# A nanobody against a DUF4404 domain-containing protein

The target was a DUF4404 domain-containing protein from Rhodobacterales, possibly a single domain of it.

Target sequence: MTDQQKRISELTARINAAEPGTRHGLQPELERLIHELEAASAPVPPELRDLNETLLGEAIEAQFDNMPV

Starting nanobody, numbered sequentially along the chain: QVQLQESGGGLVQPGGSLRLSCAASGRTFSTFAMGWFRQAPGKGREFVASIRTRDGSTDYTDSVKGRFTISRDNAKNTMYLQMNNLKPEDTATYYCARGPPVIYDLTEENFQHWGQGTQVTVSS

The two are predicted to dock like this:
Amino acid sequence: MTDQQKRISELTARINAAEPGTRHGLQPELERLIHELEAASAPVPPELRDLNETLLGEAIEAQFDNMPV
Amino acid sequence: QVQLQESGGGLVQPGGSLRLSCAASGRTFSTFAMGWFRQAPGKGREFVASIRTRDGSTDYTDSVKGRFTISRDNAKNTMYLQMNNLKPEDTATYYCARGPPVIYDLTEENFQHWGQGTQVTVSS
């Protein structure tokens, strides 16, 4: 398994283990990983992009529930 | 949060068929991989089949290919394993499992959520 595959596996496992209501806190790490893969001209599994979109939606929902004031 | 419950196991004669079910409680998102593992007496837990969420693609261990079919019903949050032409070698406790959407190595370490198991016994 390549270093890139290991990084993908470790982050997605953390997301899979996290509670659904709070896993969106890992979205910035996922986006950074996607950017690093793109910068290295490495393949980005489509599932990562799908997951990133899902986490963005969850972060937006949490923002409405916990709006900073 | 995530609970997985297997059902459908039992005693069957060689050549027979069984259909295992794995019901997920709580919310299930389409961004997970699902799989079946089995553990025979005195052996480690081995991969049987997986189904990916994005394109529904499947993987099978060689010994069950052509005999077992994994499927899912997202409306019911349920995964199935149709087992045909069962052999004594298929006797094991079968576990359903949930892993992340990207898995490069189909081993038990890469699945974070597990059911309690259902017994399948193939004997004459």

All structures and binding effects described here were predicted by computation, not measured.

## The binder's CDR loops

Glutamine in place of the binder's Pro100, with histidine in place of Gln112, appeared detrimental to predicted binding. Neither the starting design nor this variant settled into a reliable pose, so no contacts could explain the effect of these CDR3 changes.

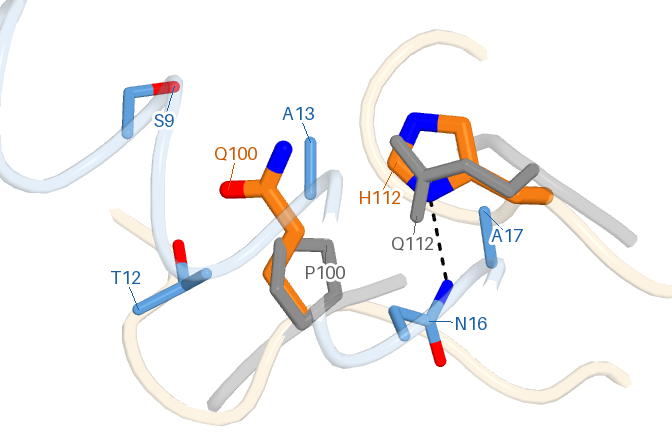
Gln100 and His112 near the target's Thr12, Ala13 and Asn16, with old side chains gray, new ones orange and target residues blue. Each close-up shows one of several predicted models, with close polar atoms joined by dashes; a bond that most other predictions lack is treated as absent in the text.

Incorporating isoleucine in place of Phe29 in CDR1 and phenylalanine in place of Pro101 in CDR3 was predicted to reduce affinity. One aromatic ring was removed and another added, but the binder's placement remained uncertain.

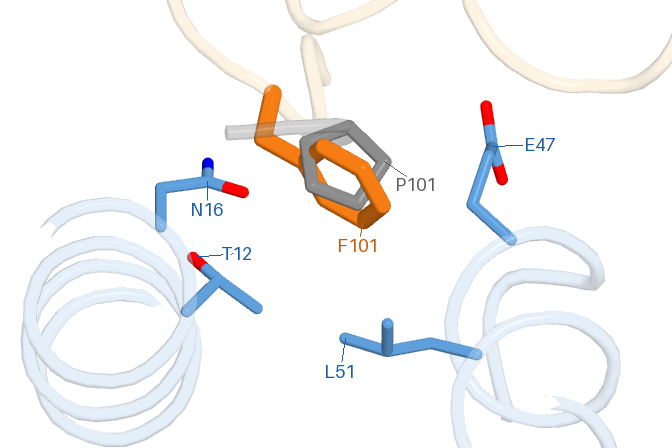
Phenylalanine in place of Pro101, with the target's Thr12, Asn16, Glu47 and Leu51.

The modelled consequence of leucine in place of Pro100 and threonine in place of Tyr104 was weakened binding. Again there was no dependable interface to interpret.

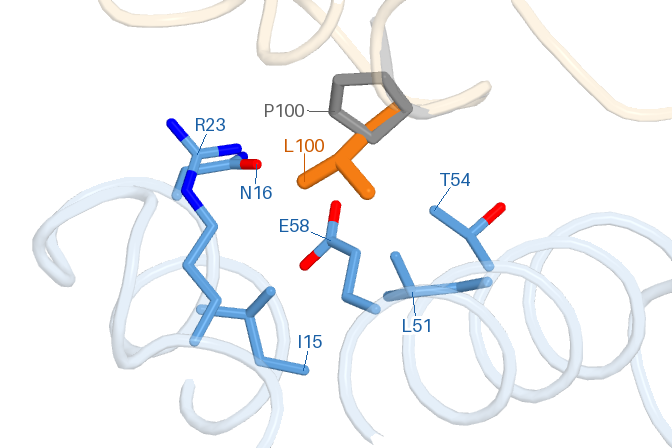
Leucine in place of Pro100 near the target's Ile15, Asn16 and Leu51, with the old binder superposed on the new pose.

With asparagine in place of Tyr104 as the only change, the predicted complex was likely looser than with the starting design. This suggested that the large aromatic side chain was useful, although no contact could be assigned to it.

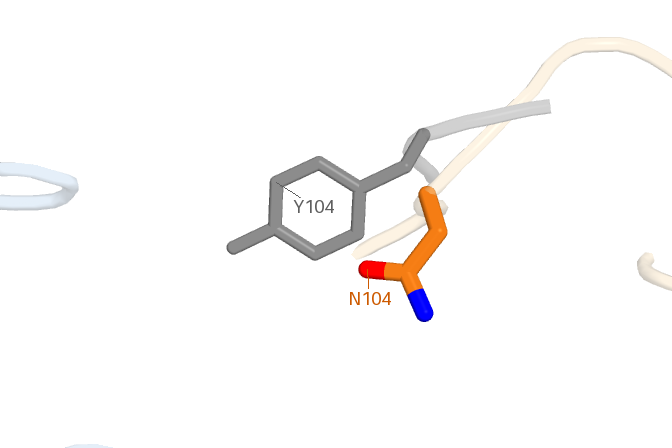
Asparagine in place of Tyr104, with the old binder superposed on the new pose and no target residue near enough to draw.

Computationally, the binder carrying lysine in place of Arg52, methionine in place of Arg98 and valine in place of Pro101 bound favorably compared with the starting design. A well-defined pose emerged. In CDR3, Val101 rested against the target's Thr12 and Glu47, while Met98 grazed its Asn16. Lys52, in CDR2, had no consistent partner. Valine's branched hydrocarbon plausibly suited the threonine methyl and the glutamate's aliphatic stem, but no single change could be credited. All three were carried forward.

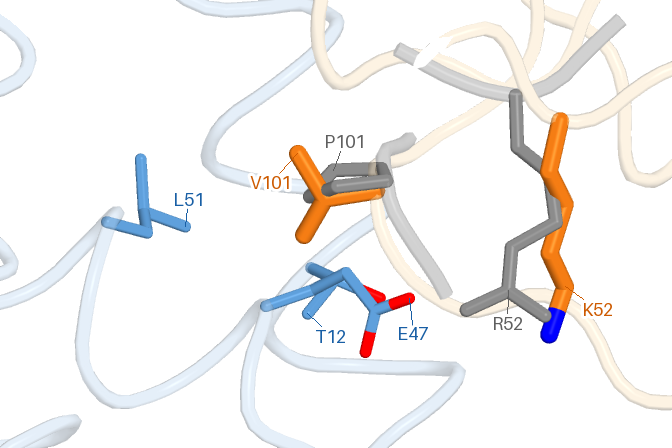
Val101 and Lys52 in place of proline and arginine, with the target's Thr12, Glu47 and Leu51.

## Along the target's helices

Phenylalanine in place of Arg54, histidine in place of Tyr104 and lysine in place of His113 appeared highly detrimental to predicted binding. In the best design so far, Arg54 of CDR2 formed a salt bridge with the target's Asp50, Tyr104 lay against its Gln5 and Ile8, and His113 of CDR3 hydrogen-bonded to its Asn16 backbone. The variant had no reliable pose. Phenylalanine cannot pair with a carboxylate, though any of the changes could have contributed.

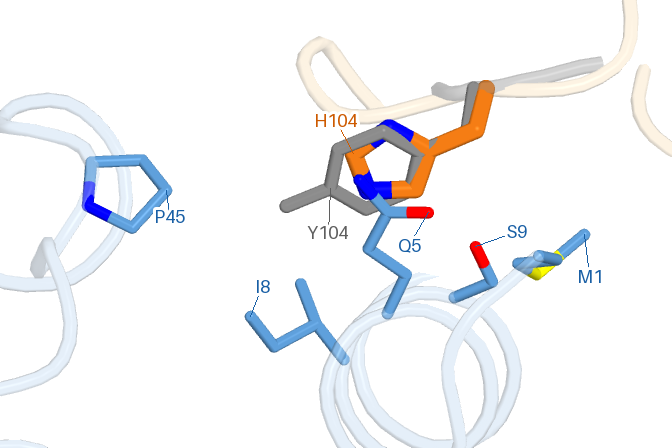
Histidine in place of Tyr104 near the target's Gln5 and Ile8, with the variant superposed on the earlier pose.

Incorporating lysine in place of Tyr104 and asparagine in place of Gln112 was expected to reduce affinity sharply. Gln112 had covered the target's Ala13, Asn16 and Ala17 and hydrogen-bonded to that asparagine. The pose became uncertain, perhaps because the shorter amide lacked reach, or because lysine offered the target's Ile8 no flat face.

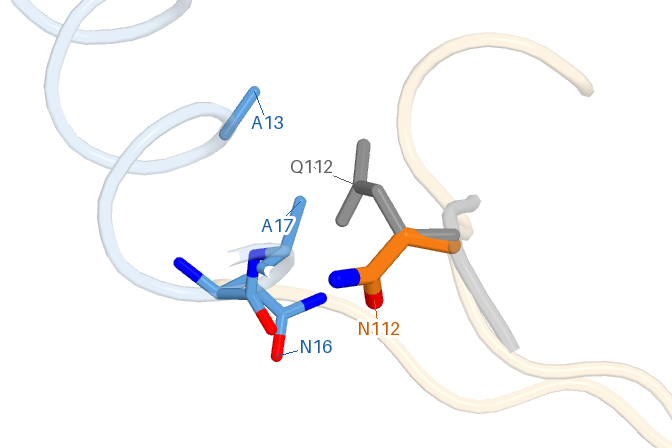
Asparagine in place of Gln112 near the target's Ala13, Asn16 and Ala17, with the variant superposed on the earlier pose.

The computed consequence of lysine in place of Arg27, glutamine in place of Gly99 and asparagine in place of Tyr104 was greatly weakened binding. Arg27 of CDR1 had hydrogen-bonded to both side chain and backbone of the target's Asn16, and the binder's Gly99 backbone had bonded to the same residue. No clear pose survived. The changes probably disturbed this network along with the tyrosine's packing.

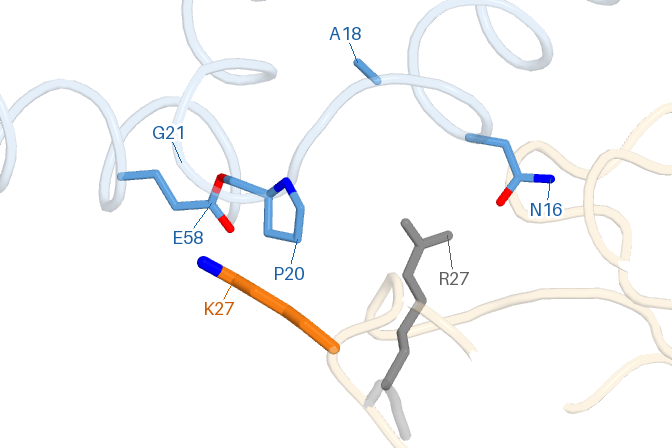
Lysine in place of Arg27 near the target's Asn16, Ala18 and Pro20, with the variant superposed on the earlier pose.

With serine in place of Arg54, valine in place of Met98 and isoleucine in place of Pro100, the modelled complex was likely far looser than with the best design so far. Pro100 had leaned on the target's Thr12, and Met98 had only brushed its Asn16. The variant could not be placed reliably. Serine cannot replace the salt bridge to the target's Asp50, and two added β-branched residues may also have strained CDR3.

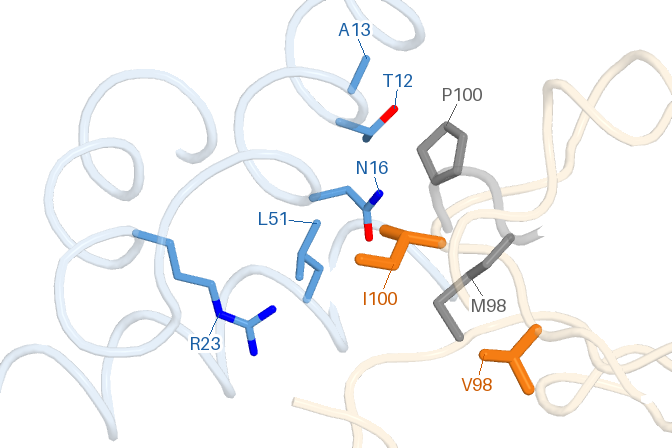
Ile100 and Val98 in place of proline and methionine, with the target's Thr12, Ala13 and Asn16.

## CDR1 and the surface around the target's Asp50

Computationally, the binder carrying valine in place of Ala33 bound favorably compared with the best design so far, and the change was kept. Neither side chain made lasting contact with the target. Elsewhere, the binder's Pro100 gained packing against the target's Asn16, while its Val102 lost a backbone hydrogen bond to the target's Thr12. I would infer an indirect effect, with the larger side chain adjusting how the loops sat.

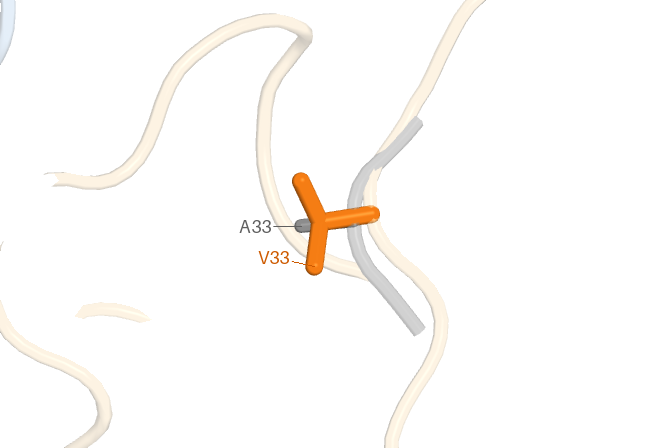
Valine in place of Ala33, with no target residue near enough to draw.

Serine in place of Thr28 and leucine in place of Thr31 appeared beneficial to predicted binding, and both were retained. Position 28 had no stable partner before or after. Thr31 had just reached the target's Glu47, whereas Leu31 packed against its Asp50. The longer nonpolar side chain may have covered more of that helix, offsetting the loss of two hydrogen bonds: the binder's Arg27 to the target's Asn16 backbone, and its Gly99 to the same asparagine.

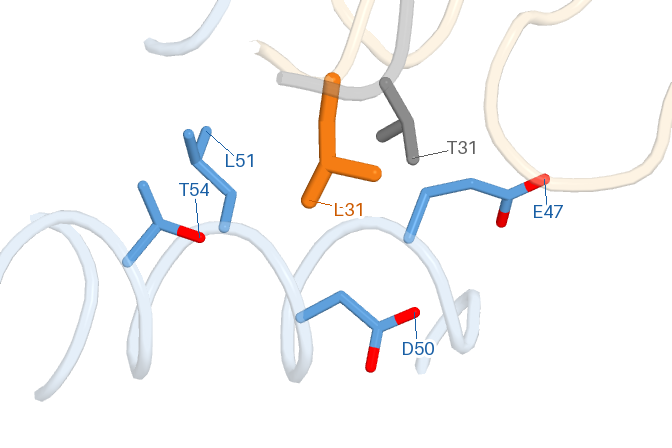
Leucine in place of Thr31, with the target's Glu47, Asp50, Leu51 and Thr54.

Incorporating isoleucine in place of Leu31 and tyrosine in place of Arg54 was predicted to reduce affinity greatly. Both original residues had engaged the target's Asp50, and the variant lacked a trustworthy pose. Losing the charge pair seemed the likelier cause, although isoleucine's different branching could also have mattered.

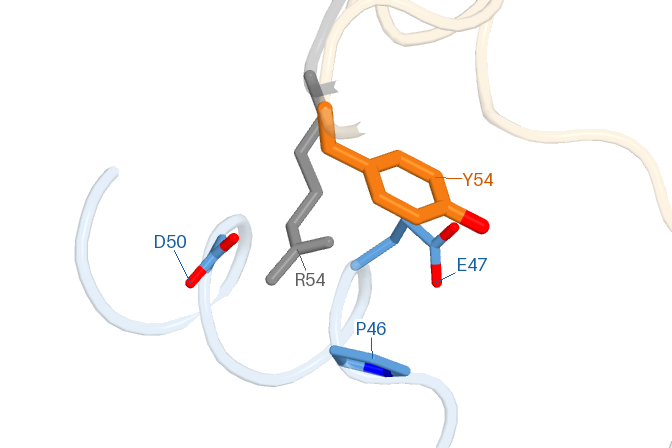
Tyrosine in place of Arg54 near the target's Pro46, Glu47 and Asp50, with the variant superposed on the earlier pose.

## CDR3 and the surface around the target's Thr12

The predicted consequence of proline in place of both Arg54 and Val101 was severely weakened binding. The salt bridge to the target's Asp50 and valine's packing on its Thr12 and Glu47 gave way to an uncertain pose. Proline carries no charge and restricts the backbone, so either loop could have suffered.

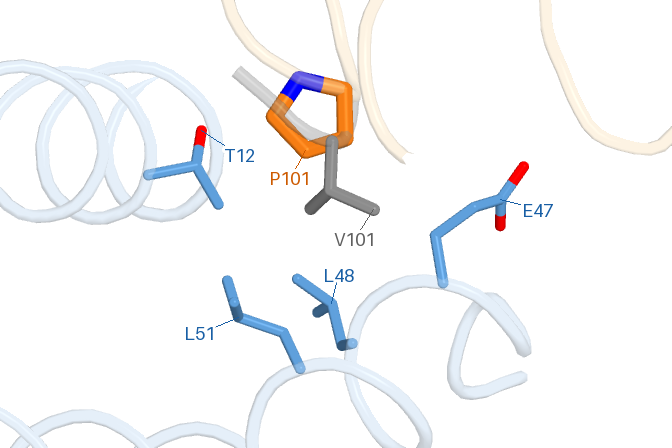
Proline in place of Val101, with the target's Thr12, Glu47, Leu48 and Leu51.

With leucine in place of Pro100, proline in place of Tyr104 and asparagine in place of Gln112, the computed complex was likely much looser than with the best design so far. Pro100 had touched the target's Thr12, Ala13 and Asn16, Tyr104 its Gln5 and Ile8, and Gln112 its Ala13, Asn16 and Ala17. With three contacts along one helix altered and no dependable pose remaining, the effects could not be separated.

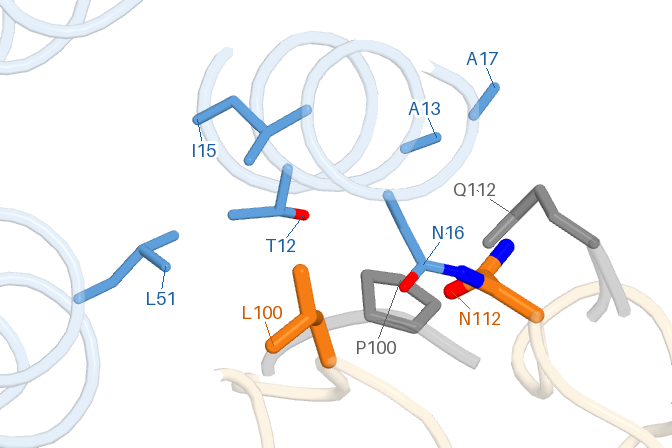
Leu100 and Asn112 in place of proline and glutamine, with the target's Thr12, Ala13, Asn16 and Ala17.

Computationally, the binder carrying alanine in place of Phe32 and glycine in place of Pro100 bound favorably compared with the best design so far, and both changes were kept. Position 32 in CDR1 had no persistent target contact in either form. Gly100 only skimmed the target's Thr12 and Asn16, where proline had packed. However, the binder's Val101 now reached the target's Leu51, and its Arg27 packed against the target's Arg23. Less bulk or greater flexibility may have let the loops settle closer.

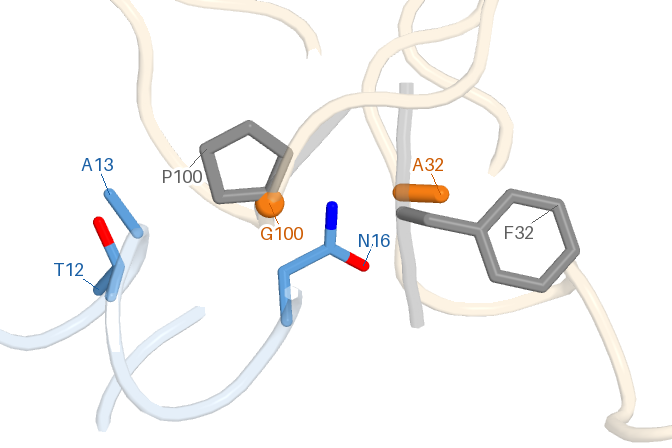
Gly100 and Ala32 in place of proline and phenylalanine, with the target's Thr12, Ala13 and Asn16.

Arginine in place of Met98 and proline in place of Val101, both returns to starting residues, appeared detrimental to predicted binding. The pose held. Arg98 hydrogen-bonded to the target's Asn16, as Met98 had through its backbone. Pro101 still touched the target's Thr12 and Glu47 but missed Leu51, a hydrophobic contact whose loss may explain the decline. The binder's Leu31 picked up that leucine, while its Arg27 traded packing on the target's Arg23 for a hydrogen bond to the target's Ala18 backbone. Since Pro101 allowed a pose here, the earlier double-proline collapse probably owed more to losing Arg54.

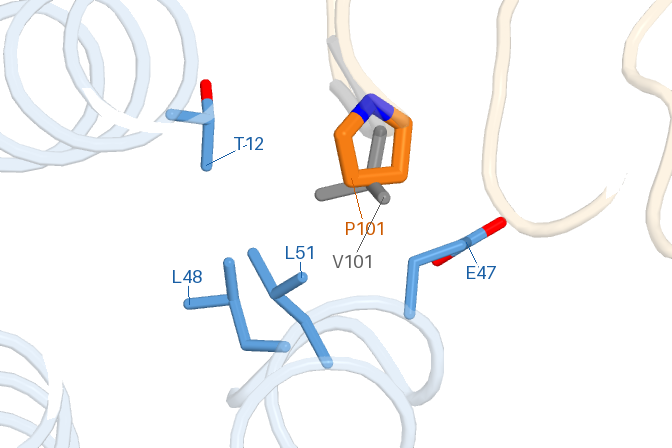
Proline in place of Val101, beside the target's Thr12, Glu47, Leu48 and Leu51.

## The whole interface

The best design overall was the variant that introduced Ala32 and Gly100, which also carried Ser28, Leu31, Val33, Lys52, Met98 and Val101. It had a well-defined pose and was predicted to bind far better than the starting nanobody.

Final sequence: QVQLQESGGGLVQPGGSLRLSCAASGRSFSLAVMGWFRQAPGKGREFVASIKTRDGSTDYTDSVKGRFTISRDNAKNTMYLQMNNLKPEDTATYYCAMGGVVIYDLTEENFQHWGQGTQVTVSS

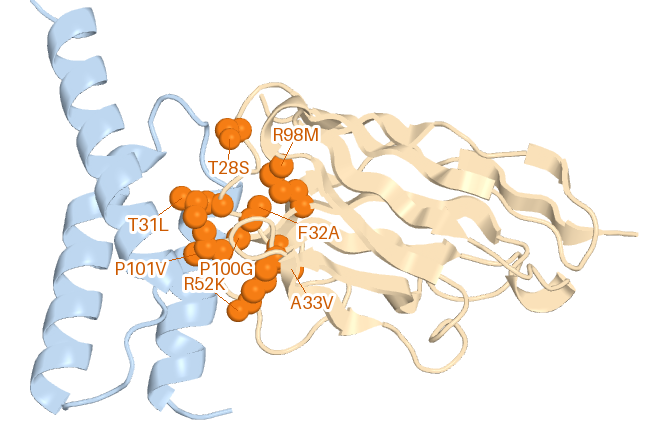
The final complex, with the target pale blue, the binder pale orange and side chains that differ from the start as orange spheres.

The predictions favored positive charge opposite the target's acidic helix. In the final model, the binder's Arg54 paired with the target's Asp50 and Lys52 with its Glu47. They also favored nonpolar packing: the binder's Leu31 on the target's Asp50, Val101 across Thr12, Glu47 and Leu51, Val102 on Ile8 and Pro45, and aromatic Tyr104 over Met1, Gln5 and Ile8.

The target's Asn16 called for hydrogen-bonding partners, supplied by the binder's Arg27, Gln112, His113 and Met98 backbone. Just off the contact surface, the predictions favored valine at binder position 33, and small residues at 32 and 100 taken together.

Replacing the binder's Arg54, Tyr104 or Gln112, or enlarging position 100, looked best avoided. Every such variant was predicted to bind worse, although only Tyr104 was ever changed alone. Two like-charge pairs remained as possible, untested liabilities: the binder's Asp55 near the target's Glu47, and its Arg27 near the target's Arg23.